A nanobody against a class B acid phosphatase

The nanobody covered a patch of an actinomycete class B acid phosphatase made of a short strand, adjoining loops and helices bearing glutamates and arginines. All structures were generated by modelling, and their effects on binding were predicted, not measured.

Target: MNLKGACAVVLAATALTATALSGTASAAPSTLPSYSQWQADVKQAVDPVIPWLRDRVAQGGSKLAIVLDIDNTSLETEYNPGRPNKPVLAVAQWADQHNVSVLFVTARTSSSSARSQLGSAGYPVDGICTRQSGEGTAEGKQRCRRELTEEGYTITANIGNRSTDLEGGDYERGFKLPDYDGQLS

Starting nanobody: EVQLQASGGGLVQAGGSLRLSCAASGRTSRIIDMAWFRQAPGKEREFVTAISVRTGRTSYTDSVKGRFTISRDNAKNTVYLEMNSLKPEDTAVYYCATNEIFENNLATSESEYNYWGQGTQVTVSS

Computed backbone of the complex, before any changes:
Amino acid sequence: MNLKGACAVVLAATALTATALSGTASAAPSTLPSYSQWQADVKQAVDPVIPWLRDRVAQGGSKLAIVLDIDNTSLETEYNPGRPNKPVLAVAQWADQHNVSVLFVTARTSSSSARSQLGSAGYPVDGICTRQSGEGTAEGKQRCRRELTEEGYTITANIGNRSTDLEGGDYERGFKLPDYDGQLS
Amino acid sequence: EVQLQASGGGLVQAGGSLRLSCAASGRTSRIIDMAWFRQAPGKEREFVTAISVRTGRTSYTDSVKGRFTISRDNAKNTVYLEMNSLKPEDTAVYYCATNEIFENNLATSESEYNYWGQGTQVTVSS
Repeated sequence: MNLKGACAVVLAATALTATALSGTASAAPSTLPSYSQWQADVKQAVDPVIPWLRDRVAQGGSKLAIVLDIDNTSLETEYNPGRPNKPVLAVAQWADQHNVSVLFVTARTSSSSARSQLGSAGYPVDGICTRQSGEGTAEGKQRCRRELTEEGYTITANIGNRSTDLEGGDYERGFKLPDYDGQLS
Repeated sequence: EVQLQASGGGLVQAGGSLRLSCAASGRTSRIIDMAWFRQAPGKEREFVTAISVRTGRTSYTDSVKGRFTISRDNAKNTVYLEMNSLKPEDTAVYYCATNEIFENNLATSESEYNYWGQGTQVTVSS
């Protein structure tokens, strides 16, 4: 109980003159990771899904389902448009093989276009719910999960890359994929 | 697999009424929508009406609105089509169909329906 310390704070203010660049900025300063890094991050986020589903299916219940977002979750929309995101495709194929419905909830407004792309990418498709006119993204996805629950589905896993994919509940477990602060939409 | 049995067709005078039935059997638990389509001689098969099995929402093509009513009995896995004020233009083979893919809007395209009944003939004489 015996120490008085004098704190001397030396403030060195270095005025840095910002040199204005006269050129036109052509791109945002932040960059996405490489495809291989994105795939590694996706794998890390997706790896617990099948173990969870296996345990959950063993508990029983009817009309078990998973919900998947489409863009930059099920499809590699930014990196390889229209191509399947393979770790997520593996989950969807596992679900289909174990009588778990594969449902898609998307901010897209056209179900026919989404269904065509998902089918070409190799996804089983048991349902698609799209955003309606005047809805915000989170609002539309919450409405979709409510409608699917009212249809009798038990949404065991909800998988998406944006925080809006997981807002509002109506699923047993959420799995957040990387979106790098919104750089993947 | 889903099997569909459509019945109730026949010959009726214009202005008359008929009631069609479509009974589903087999793996009916995955049915999302049930619909009626019709095909007049020499024409493409066209959408008439659909009903969501769980919610009861309905959709009708314009030419039948106010005259036709679709309904369902989920305990029997059966949908009905009550056809009133029948016109000669309603003469067709009527097919029932089911869709097992959920969408937030009722499907109206025949390519979206997975299983089809054999159809029942409706003939409206003038």

Numbering runs sequentially along each chain, not by an antibody scheme. In the binder's CDR3, Phe102 made backbone hydrogen bonds with the target's Asp126 and Ile128 and packed against Leu148 and Glu151. Binder Asn104 lay against the strand at Cys129 and Thr130, while binder Glu103 and Glu112 formed salt bridges with the target's Arg115. From CDR1 and CDR2, Arg30 paired with target Asp126, and Ile32 and Arg54 rested on target Glu151.

Trial 1. I32L in CDR1 with N104T in CDR3 was expected to reduce affinity sharply. No reliable pose emerged. The shorter threonine may have failed to replace asparagine's hydrogen bonds to target Thr130, though the replacement beside Glu151 could also have contributed.

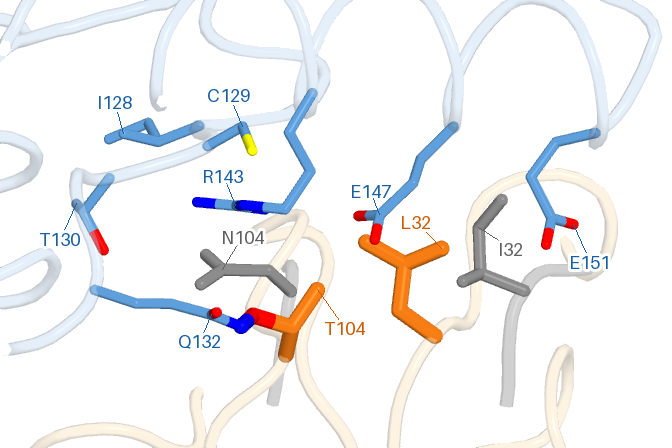
N104T and I32L near target Cys129, Thr130 and Glu151, with old side chains gray, new ones orange and target residues blue. These views use one predicted model apiece and draw its polar contacts as dashes; the text counts only contacts that most of the models share.

Trial 2. F102Y and E112H, both in CDR3, came out ahead in the prediction and were carried forward. Tyrosine kept phenylalanine's backbone bonds and packing, histidine gave up the salt bridge to target Arg115, and binder Arg54 gained contact with Gly152. These contacts did not clearly explain the gain.

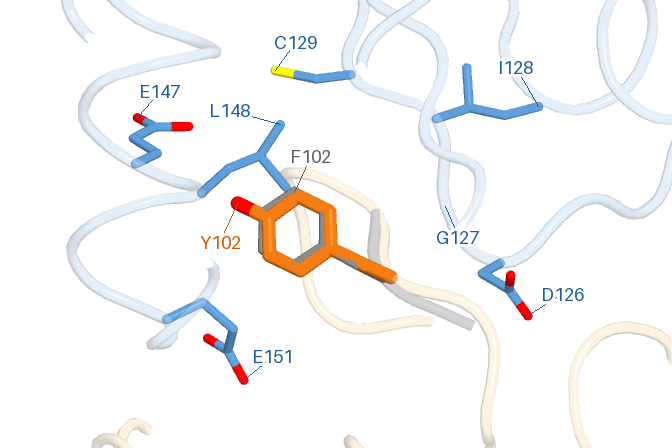
F102Y among target Asp126, Ile128, Leu148 and Glu151.

Trial 3. With Y102V and E103L, the nanobody was expected to be a much weaker binder. It could not be placed with confidence. Valine lacked the ring that had lain against target Leu148 and Glu151, and leucine could not reproduce glutamate's hydrogen bond to target Ser111.

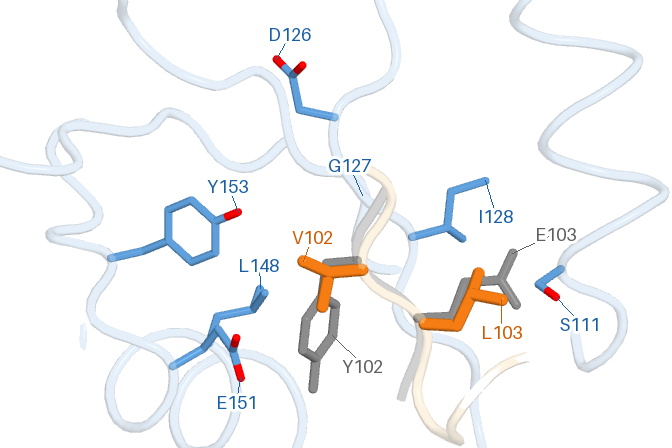
Y102V and E103L overlaid on the earlier pose, near target Ser111, Leu148 and Glu151.

Trial 4. E103I plus H112D came out behind the best design so far in the prediction. Aspartate restored a salt bridge to target Arg115, but isoleucine lost the hydrogen bond to target Ser111, and binder Ile101 traded packing on Arg115 for Asp126. The restored charge pair was apparently not enough.

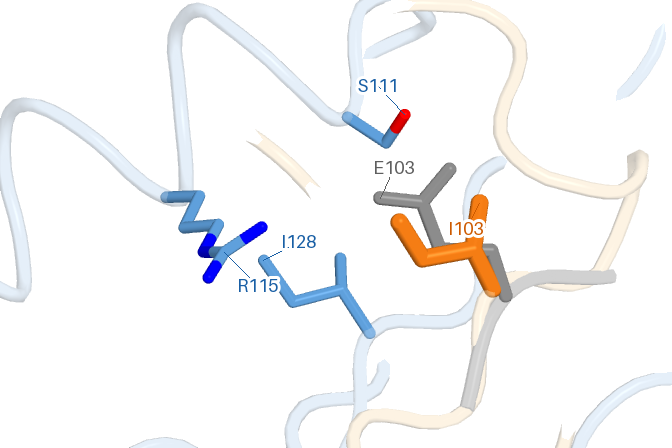
E103I beside target Ser111, Arg115 and Ile128.

Trial 5. R30K, I101L, E103D and N104R were together expected to reduce affinity greatly. The model found no dependable pose. Three replacements were conservative, while arginine put a long, charged chain where asparagine had fitted against the target strand. That made it a plausible but unproven cause.

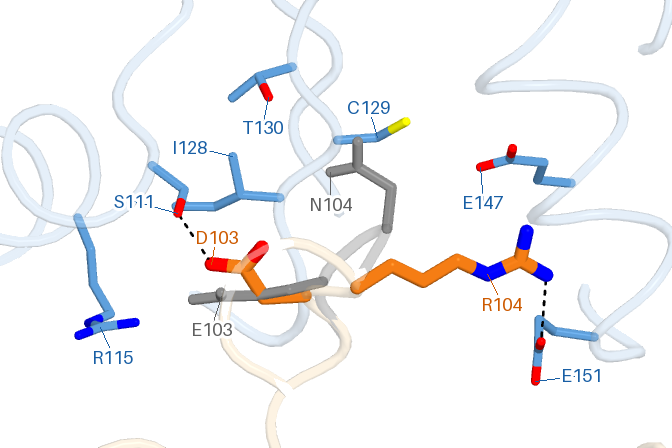
N104R and E103D near target Ser111, Arg115, Cys129 and Thr130.

Trial 6. The combination R30S, I32V, S52V and Y102K fell far behind in the prediction. Its placement was uncertain too. It removed both the arginine that paired with target Asp126 and the ring against Leu148, and either loss could have mattered.

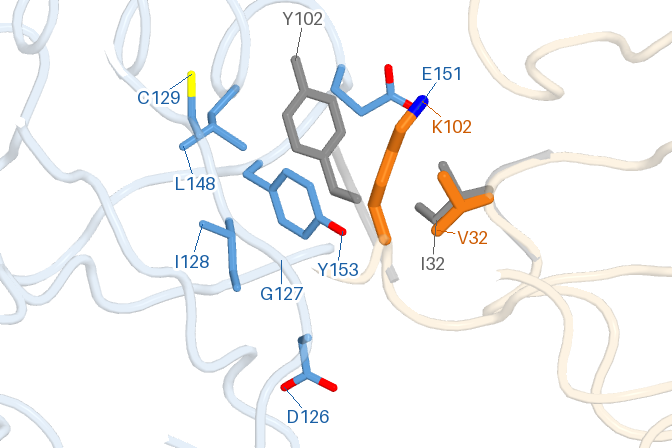
Y102K and I32V overlaid on the earlier pose, near target Leu148, Glu151 and Tyr153.

Trial 7. R54Q in CDR2 with Y102R was expected to give a weaker binder. Arg102 kept the backbone bonds and formed salt bridges with target Glu147 and Glu151. Gln54, however, went to target Tyr153, abandoning arginine's hydrogen bond to the Glu151 backbone, and binder Glu103 let go of Ser111. The added charge pairs seemingly did not compensate.

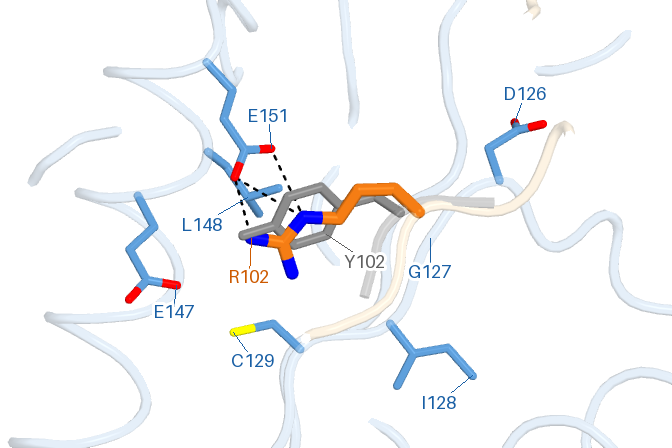
Y102R beside target Glu147, Leu148 and Glu151.

Trial 8. T55A, E103I, N105P and H112D were expected to enhance affinity, making this the best design so far. Asp112 paired with target Arg115 and Pro105 packed against Gln132. Binder Asn104 now bonded backbone to backbone with Ile128 and Thr130 and also hydrogen-bonded to Glu147. Only T55A and N105P distinguished this design from trial 4, so one or both made the difference. Proline may have stiffened CDR3 in a shape suited to the strand.

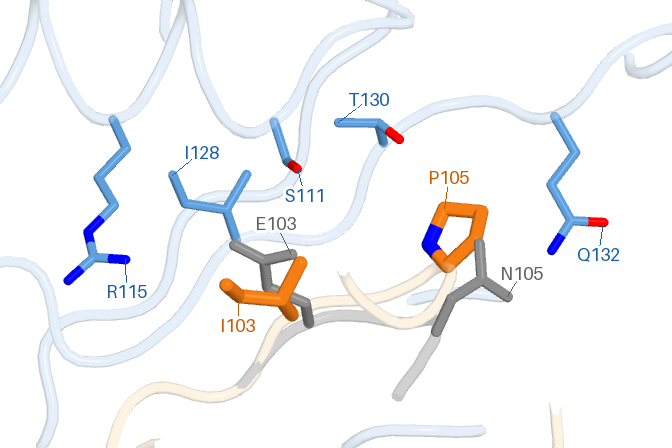
E103I and N105P near target Ser111, Arg115, Thr130 and Gln132.

Trial 9. Adding S52R and I103L gave what was expected to be a stronger binder, and both were kept. Arg52 packed against target Glu151, which serine had only grazed, and binder Arg57 gained a salt bridge to Glu147. Leucine stayed as peripheral as isoleucine, and Pro105 lost its packing on Gln132. A more basic CDR2 plausibly suited the acidic helix, although neither replacement was tested alone.

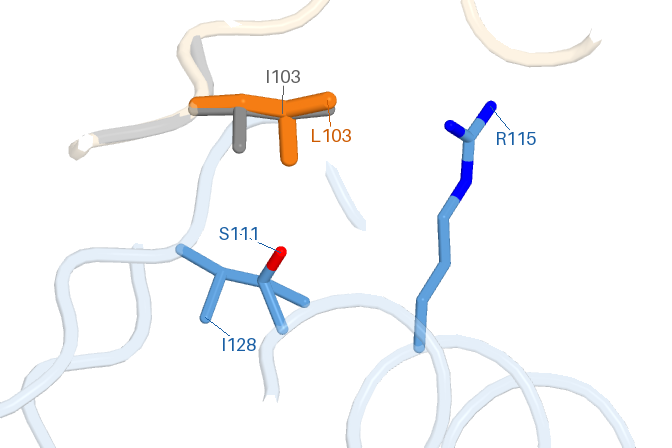
I103L near target Ser111, Arg115 and Ile128.

Trial 10. R52T with L103F came out far behind in the prediction. No credible pose was found. Threonine was probably too short to replace arginine against target Glu151, and phenylalanine added bulk where leucine had only brushed Arg115 and Ile128.

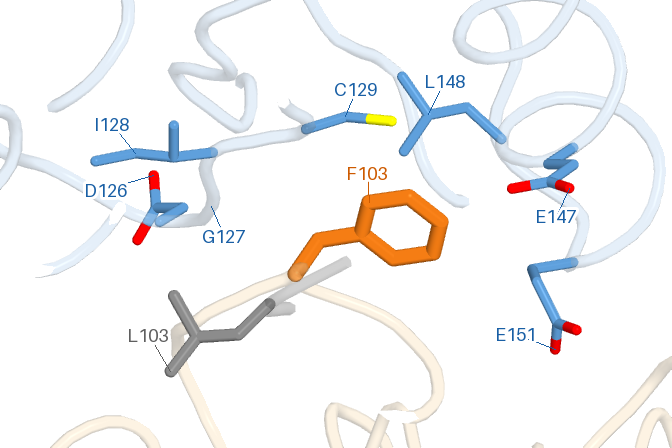
L103F with target Asp126, Ile128, Leu148 and Glu151.

Trial 11. For Y102N and N104Y, the expected reduction in affinity was large. The pose shifted, and Tyr104 took over the packing on target Leu148 and Glu151 that position 102 had lost. The hydrogen bond from 104 to Glu147 disappeared, as did binder Arg54's bond to the Glu151 backbone. A ring at 104 thus seemed a poor substitute for one at 102.

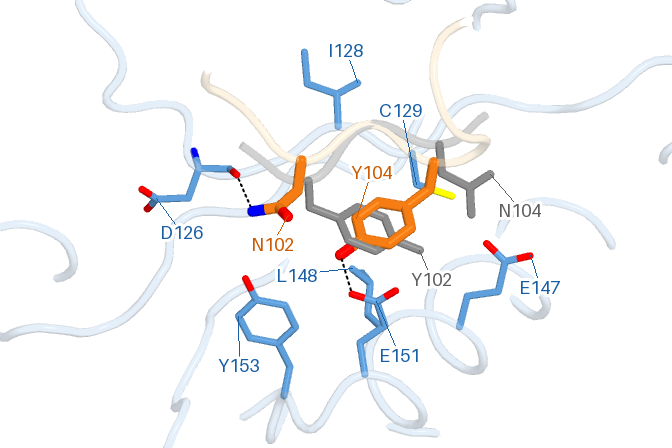
N104Y and Y102N near target Cys129, Leu148 and Glu151.

Trial 12. I101T and Y102A were expected to make a far weaker binder. Thr101 gained a hydrogen bond to target Arg115 and packed against Val125 and Gly127. Alanine retained the backbone bonds but left Leu148 and Glu151, and binder Arg54 also lost its hold on Glu151. Backbone pairing at 102 appeared insufficient without side-chain packing.

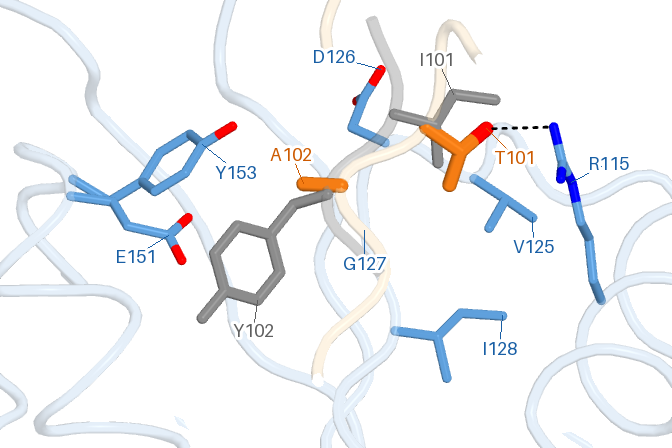
Y102A and I101T near target Arg115, Val125, Gly127 and Glu151.

Trial 13. The prediction put A55G with Y102R far behind. Gly55 made no lasting contact. Arg102 left target Leu148 for Tyr153 and formed a salt bridge with Glu151, but came near the like charge of Lys63. Binder Arg52 and Arg57 also paired with Glu151, while Arg54 lost its bond to that backbone. More salt bridges again brought no net gain.

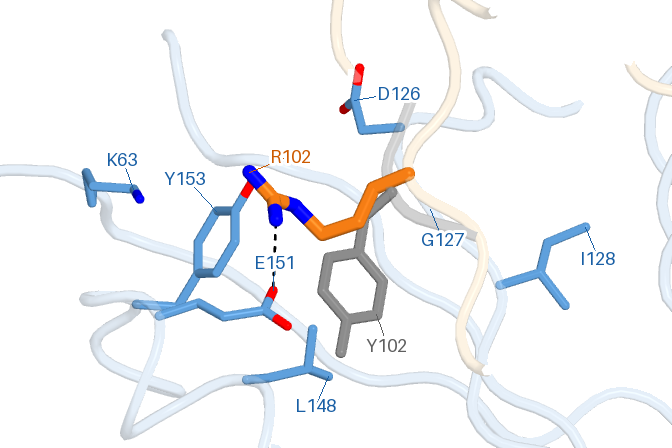
Y102R near target Lys63, Glu151 and Tyr153.

Trial 14. I32L together with Y102F was expected to reduce affinity. Leu32 packed more closely on target Glu151, and phenylalanine kept tyrosine's contacts, so the interface offered little explanation. With trial 2, this hinted at a preference for tyrosine, though both comparisons included another replacement.

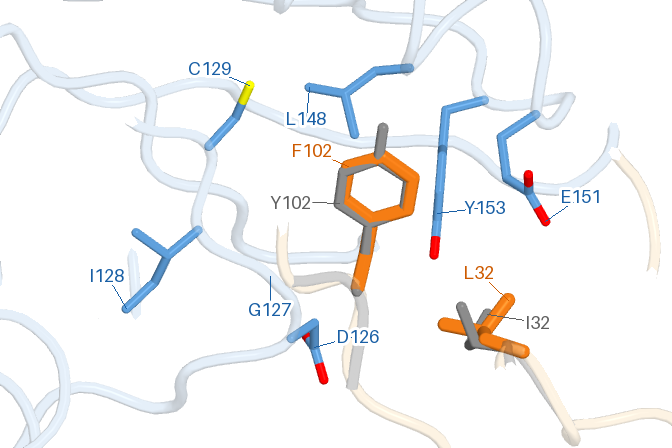
Y102F and I32L near target Leu148, Glu151 and Tyr153.

Trial 15. A much weaker binder was expected from R54K and N104T. Lysine did not keep arginine's packing or hydrogen bond at target Glu151, suggesting that charge alone was insufficient. Threonine preserved the backbone pairing with the strand but lost the bond to Glu147.

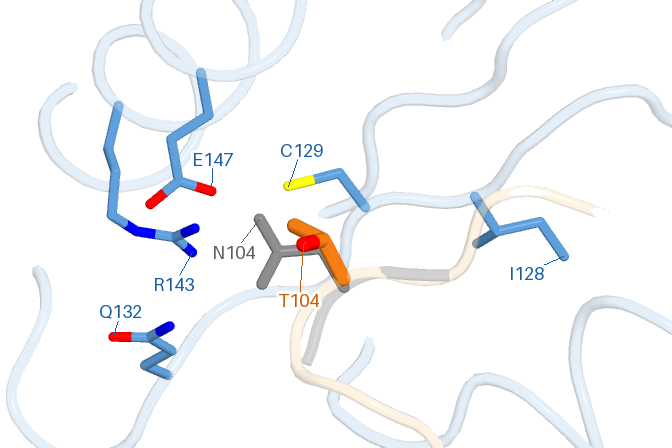
N104T beside target Ile128, Cys129 and Glu147.

Trial 16. L103S and P105A came out behind in the prediction. Neither original side chain had made much contact, yet binder Asn104 lost its backbone bond to target Ile128, and Arg57 its salt bridge to Glu147. These positions may have acted mainly by shaping the loop.

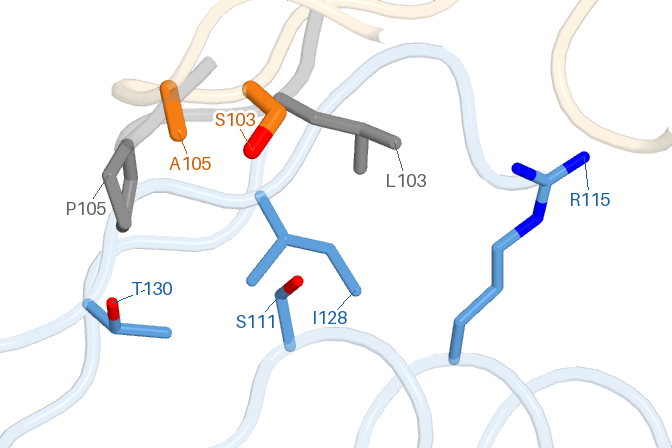
L103S and P105A near target Ser111, Ile128 and Thr130.

Trial 17. Y102R, L103F, P105S and D112P were expected to cut affinity heavily. Arg102 paired with target Glu147 and Glu151, and Phe103 packed against Ser111 and Ile128. But Pro112 could not keep the salt bridge to Arg115, Ser105 made no stable contact, and binder Asn104 again lost its backbone bond to Ile128.

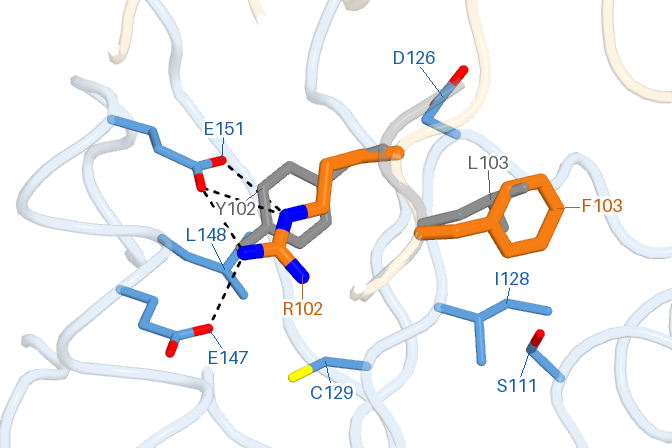
Y102R and L103F near target Ser111, Ile128, Glu147 and Glu151.

The best design overall came from trial 9 and differed from the start by S52R, T55A, F102Y, E103L, N105P and E112D. Its interface was modelled with confidence, and it was expected to be a far stronger binder than the starting nanobody.

Final nanobody: EVQLQASGGGLVQAGGSLRLSCAASGRTSRIIDMAWFRQAPGKEREFVTAIRVRAGRTSYTDSVKGRFTISRDNAKNTVYLEMNSLKPEDTAVYYCATNEIYLNPLATSESDYNYWGQGTQVTVSS

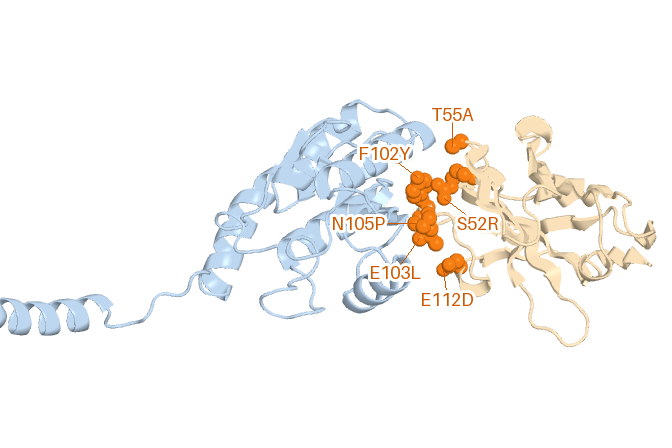
The final complex, with the target pale blue, the binder pale orange and side chains that differ from the start as orange spheres.

The predictions favored a CDR3 whose backbone paired with target Asp126, Ile128 and Thr130 through positions 102 and 104. Position 102 did best with an aromatic ring, probably tyrosine, against Leu148 and Glu151, and position 104 with asparagine reaching Glu147. Leucine at 103 and proline at 105 accompanied that arrangement. Aspartate at 112 complemented target Arg115, although a design without this salt bridge had also advanced. In CDR2, arginines at 52, 54 and 57 suited the acidic helix, with Arg54 bonding to the Glu151 backbone.

Designs fared worse in the predictions when they had a small or charged residue at 102 or phenylalanine at 103, or replaced Asn104, Arg52 or Arg54, even where new salt bridges formed. Because every trial combined replacements, these preferences remained inferences from recurring patterns.